Side-chain substitutions in an antibody designed against RnfH

The target is the protein RnfH, with this sequence: MAEPMISIEVAYAAVDRQALIRVQVPQGSTLRAALQASAIGQQFPELDLAACPVGIFGKQVSDPEQHVIQAGDRIEVYRPLLADPKEVRRLRAAKAAEARKRES

The starting binder is an antibody Fv: VH: QVQLVQSGAEVKKPGASVKVSCKASGYTFTSVEDHWVRQAPGQGLEWMGYIGPGNGATNYHQNFKDRVTMTRDTSISTAYMELSRLRSDDTAVYYCARGNTEFFIGKGMNPWGQGTTVTVSS VL: DIVMSQSPSSLSASVGDRVTITCKSSQSLYSILFKKDELAWYQQKPGKSPKLLIYWASTLQSGVPDRFSGSGSGTDFTLTISSLQPEDFATYYCQQSYKGDTFGQGTKLEIK

Folding the sequences together gives this model.
């Protein structure tokens, strides 16, 4: 039997970088499970996806291991980490290049 | 320079399908959202959905979910919107537009394609 | 869906006038994560595709004249044209991207 799937977003904002990743997960998935199924950890390896503080649309979730997500939710990963200064400079250059592309 | 170029105008009969293409240039095609918005004559803008970066997950507005398919061919940087079971009130200009990127979320849709007129008449 | 309501639906004004268009959303558009309201304004002239004017409620898109400005937060937003020019005849739309995407119904601005 096909398992019903829902679409959700996972978002994170680092110092000079951001991500919003779309994920399809089974209906009934917990917040933590959906977060770990996303590619957000590949983009931001500094994140501890098992323990990072998380929320949905501006409201922190105290028990994300049991919180069932709903279709259309945006999971927000809240930042505790300081970025490496060398990586921050690289990301700022990439952001500036993207902005120039958006302007043309 | 960043631009989106759409396929030409289409005339269709009720019950047919239309597939509009949108060729992107000047940015990393797989890292951004490609949105579809239509505008019936004399009417406002109606958001239809998008195909997202990476694996190409889609998000369709409920009004189109049963009739629309959004796809892409990353080898030629081209997105597609197909609308099936056309009826006369699907007559509109169909736009593609670039949405969120890895670095810029919530910065609106920019740029937009030039639009593709689809006329559905018997 | 988040409903976007624009006011007025149309207006007429003279060159040099200050023009104000409002947009109300059915729920807050403010993202705590991004510290921005996910609200944009577009201009569309007849026969043309929409042109982005303002994003994040108040940030002017590059290349847009500074007579255009955006203000507001949460649910109430305003587009202002400080000194109307003949080329500003157009229809204006607000758009939210906080939860899905929705456009307001448009405000048609006619120049007298």

The modelled site on RnfH consists mostly of strands, including Ser7, Glu9, Ala11 to Ala13, Gln18 to Gln24, Arg74 and Glu76. Loops contribute Phe57, Gly58 and Tyr78, and a helix adds Gln43. All structures and binding outcomes here are computed rather than measured.

Antibody residues carry H: or L: for the heavy or light chain and are numbered sequentially along each. Target residues have no prefix. Each mutant is compared with the parent sequence, the best design so far. The starting design has no reliably predicted pose.

Which binds more strongly, the start or a mutant with H:Glu102→Tyr, H:Phe103→Leu and H:Ile105→His in CDR-H3 and L:Ile32→Gln in CDR-L1? The start is predicted to. Neither docks convincingly, so contacts cannot explain the difference.

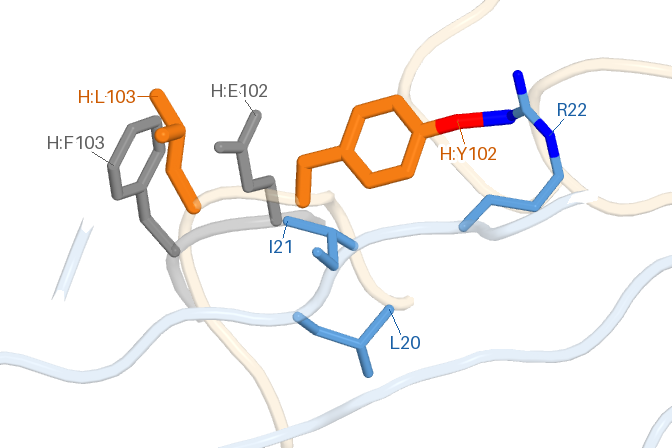
H:Glu102→Tyr and H:Phe103→Leu are overlaid near Leu20, Ile21 and Arg22, with old side chains gray, new ones orange and target residues blue. These views use one predicted model apiece and draw its polar contacts as dashes; the text follows the consensus of the predictions, so the two can differ.

Is there any benefit from L:Lys99→Phe in CDR-L3? None: it is a predicted liability. The pose remains uncertain, and so does the cause.

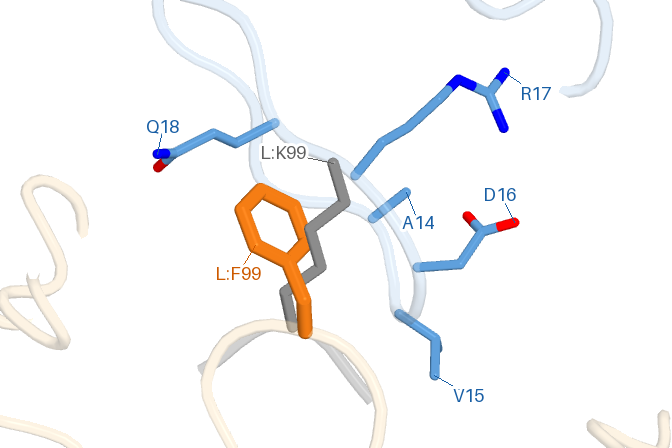
L:Lys99→Phe is overlaid near target residues Ala14 to Gln18.

Does L:Leu33→Val, in CDR-L1, improve or worsen binding? It improves predicted binding greatly and is carried forward. A well-defined pose appears, with the valine nestled against Ala11, Tyr12, Ala13, Glu76 and Tyr78. The shorter hydrophobic side chain plausibly fits a space too tight for leucine.

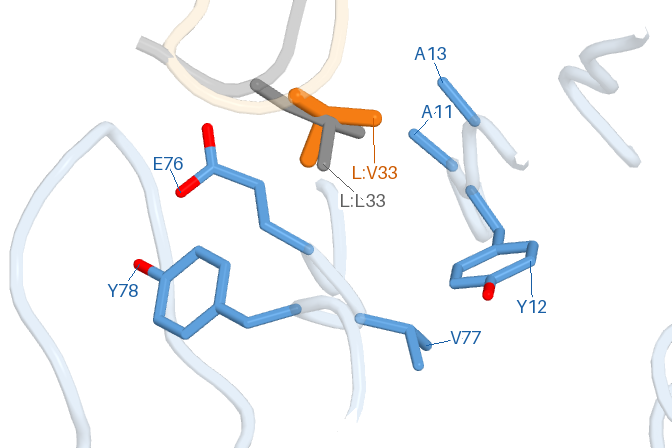
L:Leu33→Val is shown with Ala11, Tyr12, Ala13, Glu76 and Tyr78.

L:Phe34 lies against Ala11 and Gln18, and L:Lys99 against Phe57. How does L:Phe34→Gln with L:Lys99→Gly rank against the parent sequence? The parent is expected to bind far more strongly. The mutant has no dependable pose. Both substitutions remove nonpolar surface, and either could be responsible.

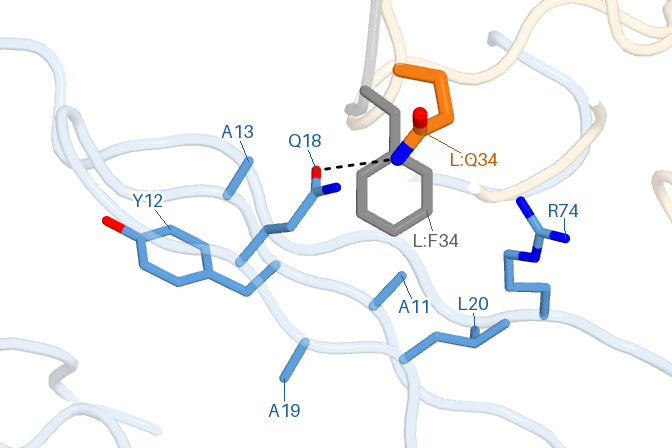
L:Phe34→Gln is shown with Ala11, Gln18, Ala19 and Leu20.

In CDR-H2, H:Tyr50 hydrogen-bonds to Glu9 and Arg22 and rests against the arginine. Is anything gained from H:Tyr50→Leu? No, the predicted loss is large, and the pose becomes uncertain. Leucine has neither the hydroxyl nor the flat ring, which suggests that hydrophobicity alone is not enough here.

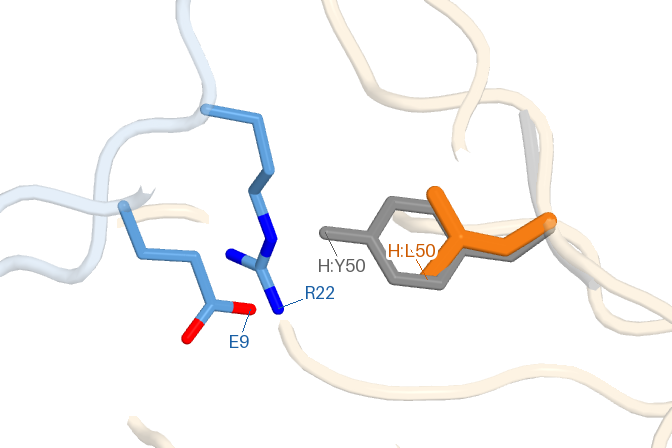
H:Tyr50→Leu is overlaid near Glu9 and Arg22.

H:Ile105 covers Gln18, Ala19 and Leu20, while L:Lys99 meets Phe57. Do H:Ile105→Val and L:Lys99→His together help or hurt? They hurt computed binding badly. No clear pose survives to show which substitution matters more.

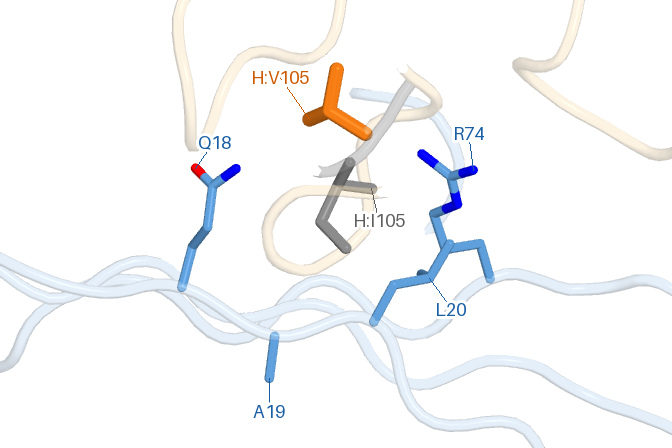
H:Ile105→Val is overlaid near Gln18, Ala19 and Leu20.

L:Val33 occupies the patch around Tyr12 and Tyr78. Which is stronger, the parent sequence or a mutant pairing L:Val33→Ile with the same H:Ile105→Val? The parent, by a wide predicted margin, and the mutant again cannot be placed reliably. Isoleucine may crowd the patch, as leucine may have, but the shared heavy-chain substitution could also explain both this result and the previous one.

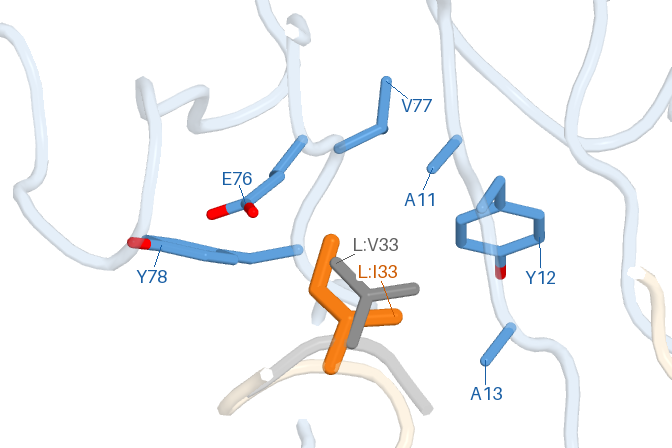
L:Val33→Ile is shown with Ala11, Tyr12, Ala13, Glu76 and Tyr78.

H:Gly52 in CDR-H2 makes no lasting contact with RnfH. Is there a benefit from H:Gly52→Val? Yes, a predicted benefit, and the mutant becomes the parent sequence. Valine presses against Arg22, and H:Asn55 gains a hydrogen bond to that residue's backbone, although H:Tyr50 loses its bond to Glu9. Arginine has a long hydrocarbon stem, which probably welcomes a nonpolar neighbor.

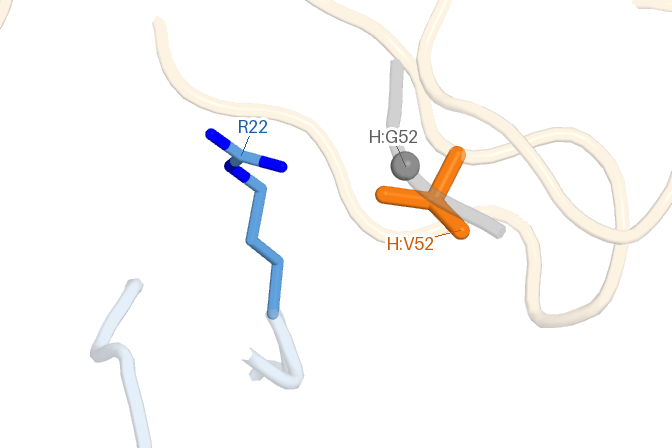
H:Gly52→Val is overlaid beside Arg22.

In CDR-L3, L:Tyr98 touches Phe57 and hydrogen-bonds to Arg74 through its own backbone. H:Ile105 still covers Gln18 to Leu20, while H:Lys107 and L:Asp37 have no regular target partners. Does combining H:Ile105→Pro, H:Lys107→Tyr, L:Asp37→Asn and L:Tyr98→Leu improve or worsen binding? It worsens it in the model. Proline retains only Leu20, and the new leucine merely grazes Glu9, Phe57 and Arg74. Thinner packing may be the cause, though no single substitution can be blamed.

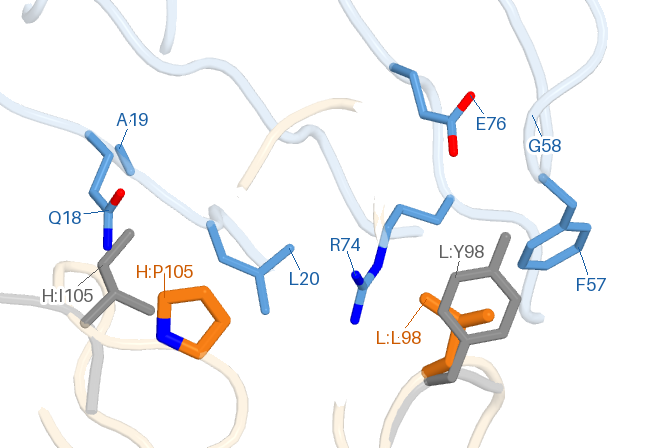
L:Tyr98→Leu and H:Ile105→Pro are shown with Gln18, Leu20, Phe57 and Arg74.

H:Tyr50 leans on Arg22, and L:Ile32 on Gly58. How does H:Tyr50→Gln with L:Ile32→Arg compare with the parent sequence? The parent is predicted to bind more strongly. Glutamine hydrogen-bonds to Arg22, while the new arginine bonds to the Gly58 backbone and lies against Gly58 and Tyr78. However, the bonds from H:Asn55 to Arg22 and from H:Thr58 to Ser7 disappear. The new contacts apparently do not make up for those bonds and the missing ring.

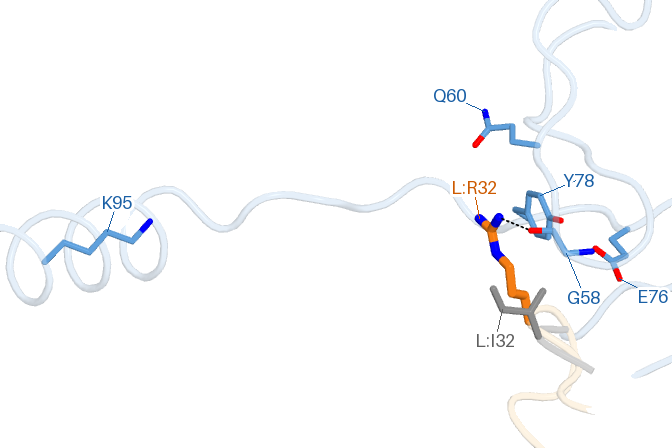
L:Ile32→Arg is shown with Gly58, Gln60, Glu76 and Tyr78.

H:Val32 in CDR-H1 has no consistent target contact, and H:Phe104 only brushes Gln18. H:Ile105 covers Gln18 to Leu20, and L:Ile32 meets Gly58. Is there any gain from H:Val32→Tyr, H:Phe104→Asn, H:Ile105→Pro and L:Ile32→Ser together? Yes, predicted binding improves, and all four are kept. Proline sits against Gln18 and Leu20, serine skims Tyr78, and neither tyrosine nor asparagine engages steadily. Meanwhile H:Glu102 reaches Ile21 and H:Phe103 reaches Gln43. CDR-H3 may have settled into a better shape, but the credit belongs to the group.

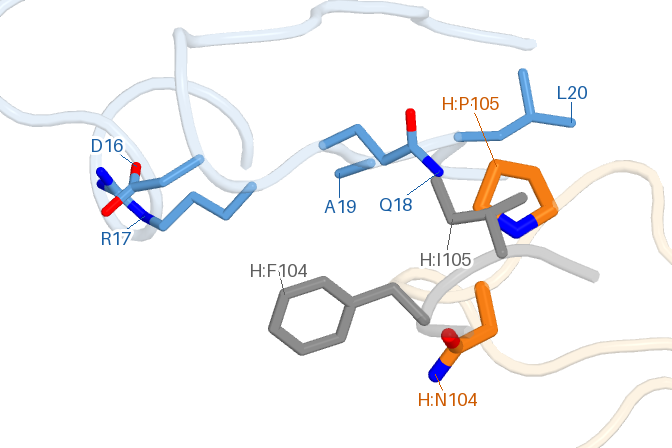
H:Ile105→Pro and H:Phe104→Asn are shown with target residues Asp16 to Leu20.

L:Asp37 in CDR-L1 has no stable target partner. Does L:Asp37→Asn alone help or hurt? Neither: it looks neutral in the model, and the parent sequence stays. Asparagine is equally unengaged, which probably explains why the charge matters little. Elsewhere, H:Glu102 trades its Ile21 contact for a hydrogen bond to Gln43.

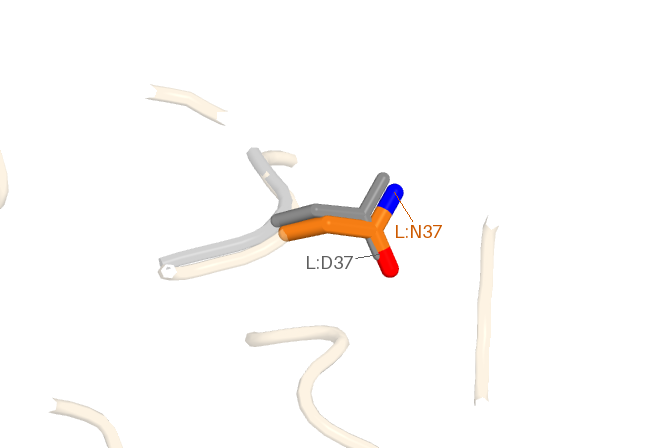
L:Asp37→Asn is shown with no target residue close enough to draw.

L:Tyr98 now hydrogen-bonds to Glu76 and the Gly58 backbone, in addition to its Phe57 and Arg74 contacts. Which binds more strongly, L:Tyr98→Leu or the parent sequence? The prediction favors the parent by far. Leucine keeps only the backbone bond to Arg74, and H:Glu102 again switches from Ile21 to Gln43. This lone substitution suggests that tyrosine is an anchor, with a ring for Phe57 and a hydroxyl for its polar neighbors.

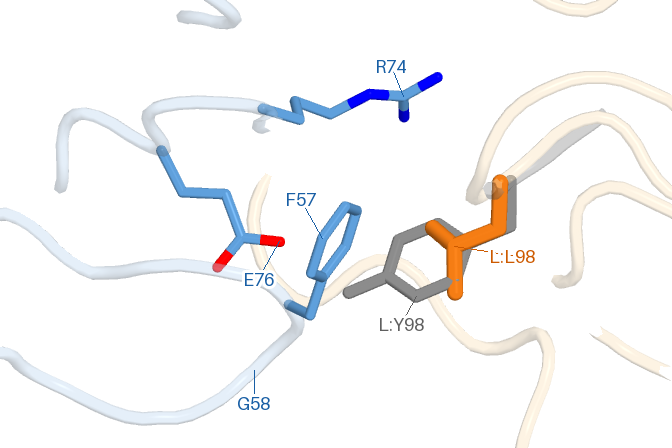
L:Tyr98→Leu is shown with Phe57, Gly58, Arg74 and Glu76.

In CDR-H1, H:Glu33 lies against Arg22 and forms a salt bridge with it, while H:Asp34 has no regular target contact. H:Val52 also touches Arg22, and L:Tyr98 has the partners just described. Is there a benefit from H:Glu33→Asp, H:Asp34→Ile, H:Val52→Leu and L:Tyr98→Leu? None: the set is a computed liability. Aspartate keeps the salt bridge, H:Leu52 still meets Arg22, and isoleucine stays uninvolved. L:Leu98 scarcely reaches Phe57 and Arg74. Losing the tyrosine is the likeliest cost, perhaps softened by new contacts from H:Tyr50 to Glu9, H:Ala57 to Arg22 and H:Glu102 to Gln43.

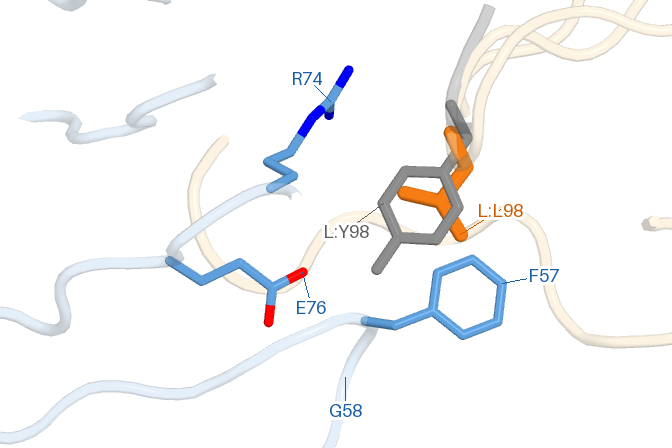
L:Tyr98→Leu in this combination is shown with Phe57, Gly58, Arg74 and Glu76.

H:Ala57 in CDR-H2 just grazes Arg22 and Gln24, and L:Leu29 in CDR-L1 makes no sustained target contact. Do H:Ala57→Val and L:Leu29→Val improve or worsen binding? They improve it in the prediction, and both are carried forward. H:Val57 fits against Arg22, Val23 and Gln24, while L:Val29 remains unengaged. L:Tyr98 adds packing against Arg74, H:Glu102 exchanges Ile21 for a bond to Gln43, and H:Asn55 loses its bond to Arg22. Fuller coverage of the strand is a plausible reason, though neither substitution is tested alone.

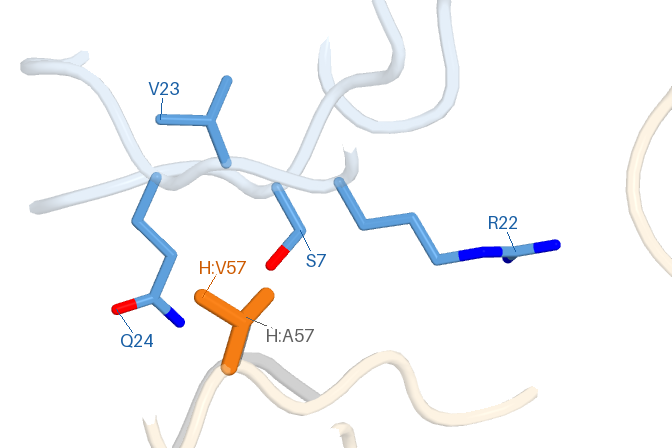
H:Ala57→Val is shown with Ser7, Arg22, Val23 and Gln24.

L:Phe34 now spans Ala11, Gln18, Ala19 and Leu20. How does L:Phe34→Met rank against the parent sequence? The parent is expected to bind more strongly. Methionine holds Ala11 and Gln18 but loses Ala19 and Leu20, so a broad ring seems to suit this surface better than a flexible chain.

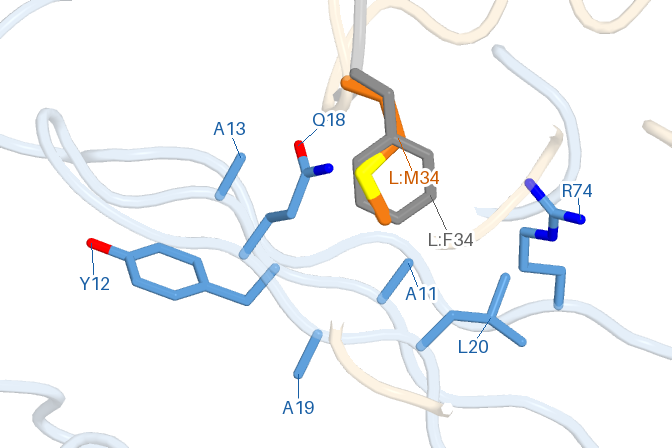
L:Phe34→Met is shown with Ala11, Gln18, Ala19 and Leu20.

H:Pro105 rests on Gln18 and Leu20, and L:Ser31 in CDR-L1 brushes Arg74. Is anything gained from H:Pro105→Glu with L:Ser31→Thr? No, the pair carries a large predicted penalty. Glutamate keeps Leu20 and forms a salt bridge with Arg22, threonine skims Arg74 and Glu76, and L:Phe34 picks up Ala13. But proline's contact with Gln18 is gone, and H:Phe103 leaves Gln43. Loop shape may matter more than an extra charge pair, although the threonine could contribute.

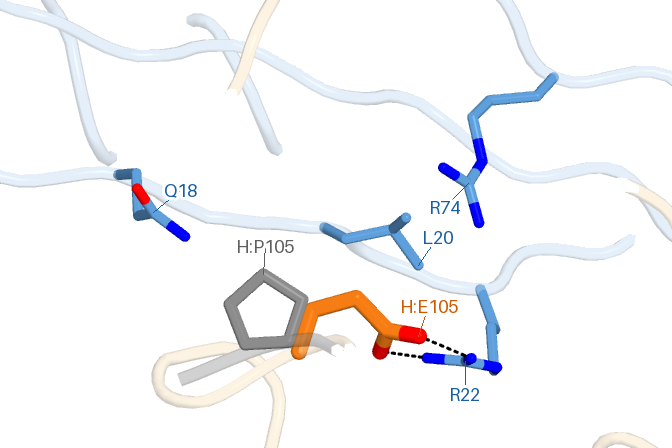
H:Pro105→Glu is shown with Gln18, Leu20, Arg22 and Arg74.

H:Val52 supports Arg22, while L:Tyr98 engages Phe57, Gly58, Arg74 and Glu76. Do H:Val52→Ser and L:Tyr98→Leu help or hurt? They weaken modelled binding sharply. Serine hardly reaches Arg22, and leucine retains only the backbone bond to Arg74. H:Asn59 now touches Arg22, but H:Glu33 loses its packing and salt bridge there, and H:Glu102 its bond to Gln43. The tyrosine substitution is very costly alone, so the serine's share is unclear.

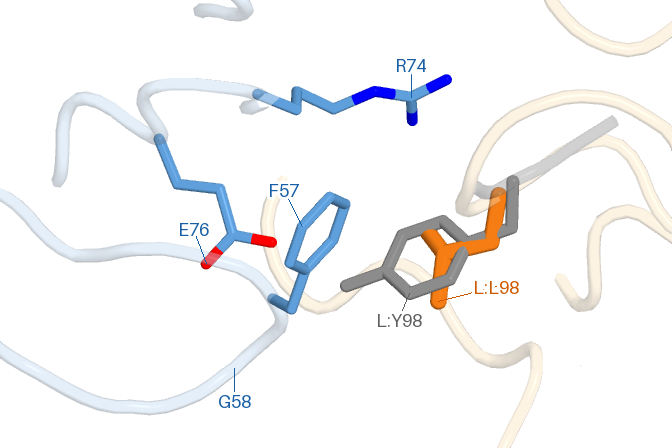
L:Tyr98→Leu in this pair is shown with Phe57, Gly58, Arg74 and Glu76.

The best design of the series carries H:Val32→Tyr, H:Gly52→Val, H:Ala57→Val, H:Phe104→Asn, H:Ile105→Pro, L:Leu29→Val, L:Ile32→Ser and L:Leu33→Val. It has a confidently modelled interface and is predicted to bind far better than the start.

Its sequence is: VH: QVQLVQSGAEVKKPGASVKVSCKASGYTFTSYEDHWVRQAPGQGLEWMGYIVPGNGVTNYHQNFKDRVTMTRDTSISTAYMELSRLRSDDTAVYYCARGNTEFNPGKGMNPWGQGTTVTVSS VL: DIVMSQSPSSLSASVGDRVTITCKSSQSVYSSVFKKDELAWYQQKPGKSPKLLIYWASTLQSGVPDRFSGSGSGTDFTLTISSLQPEDFATYYCQQSYKGDTFGQGTKLEIK

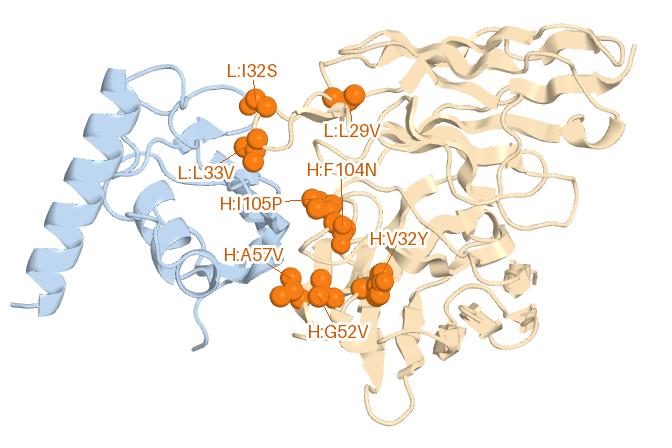
The whole final complex is shown with RnfH pale blue, the antibody pale orange and side chains that differ from the start as orange spheres.

So what does RnfH want from a binder? On the light chain, the predictions favor a small branched side chain at L:Val33, a broad aromatic ring at L:Phe34, and a ring with a hydroxyl at L:Tyr98. Around these, L:Lys99 lies against Phe57, and Arg74 is held by a salt bridge from L:Glu38 and by backbone hydrogen bonds from L:Ser97 and L:Tyr98.

On the heavy chain, they favor surrounding Arg22 with an acid at H:Glu33, a hydrogen-bonding aromatic at H:Tyr50, and compact nonpolar side chains at H:Val52 and H:Val57. In the preferred CDR-H3, H:Pro105 rests on Gln18 and Leu20, H:Glu102 pairs backbone to backbone with Leu20, and both H:Glu102 and H:Phe103 reach Gln43.

The predictions argue against leucine in place of L:Val33, and against giving up the rings of H:Tyr50, L:Phe34 or L:Tyr98. They also disfavor the mutants that gain a hydrogen bond at H:50 or a salt bridge at H:105 while surrendering existing packing.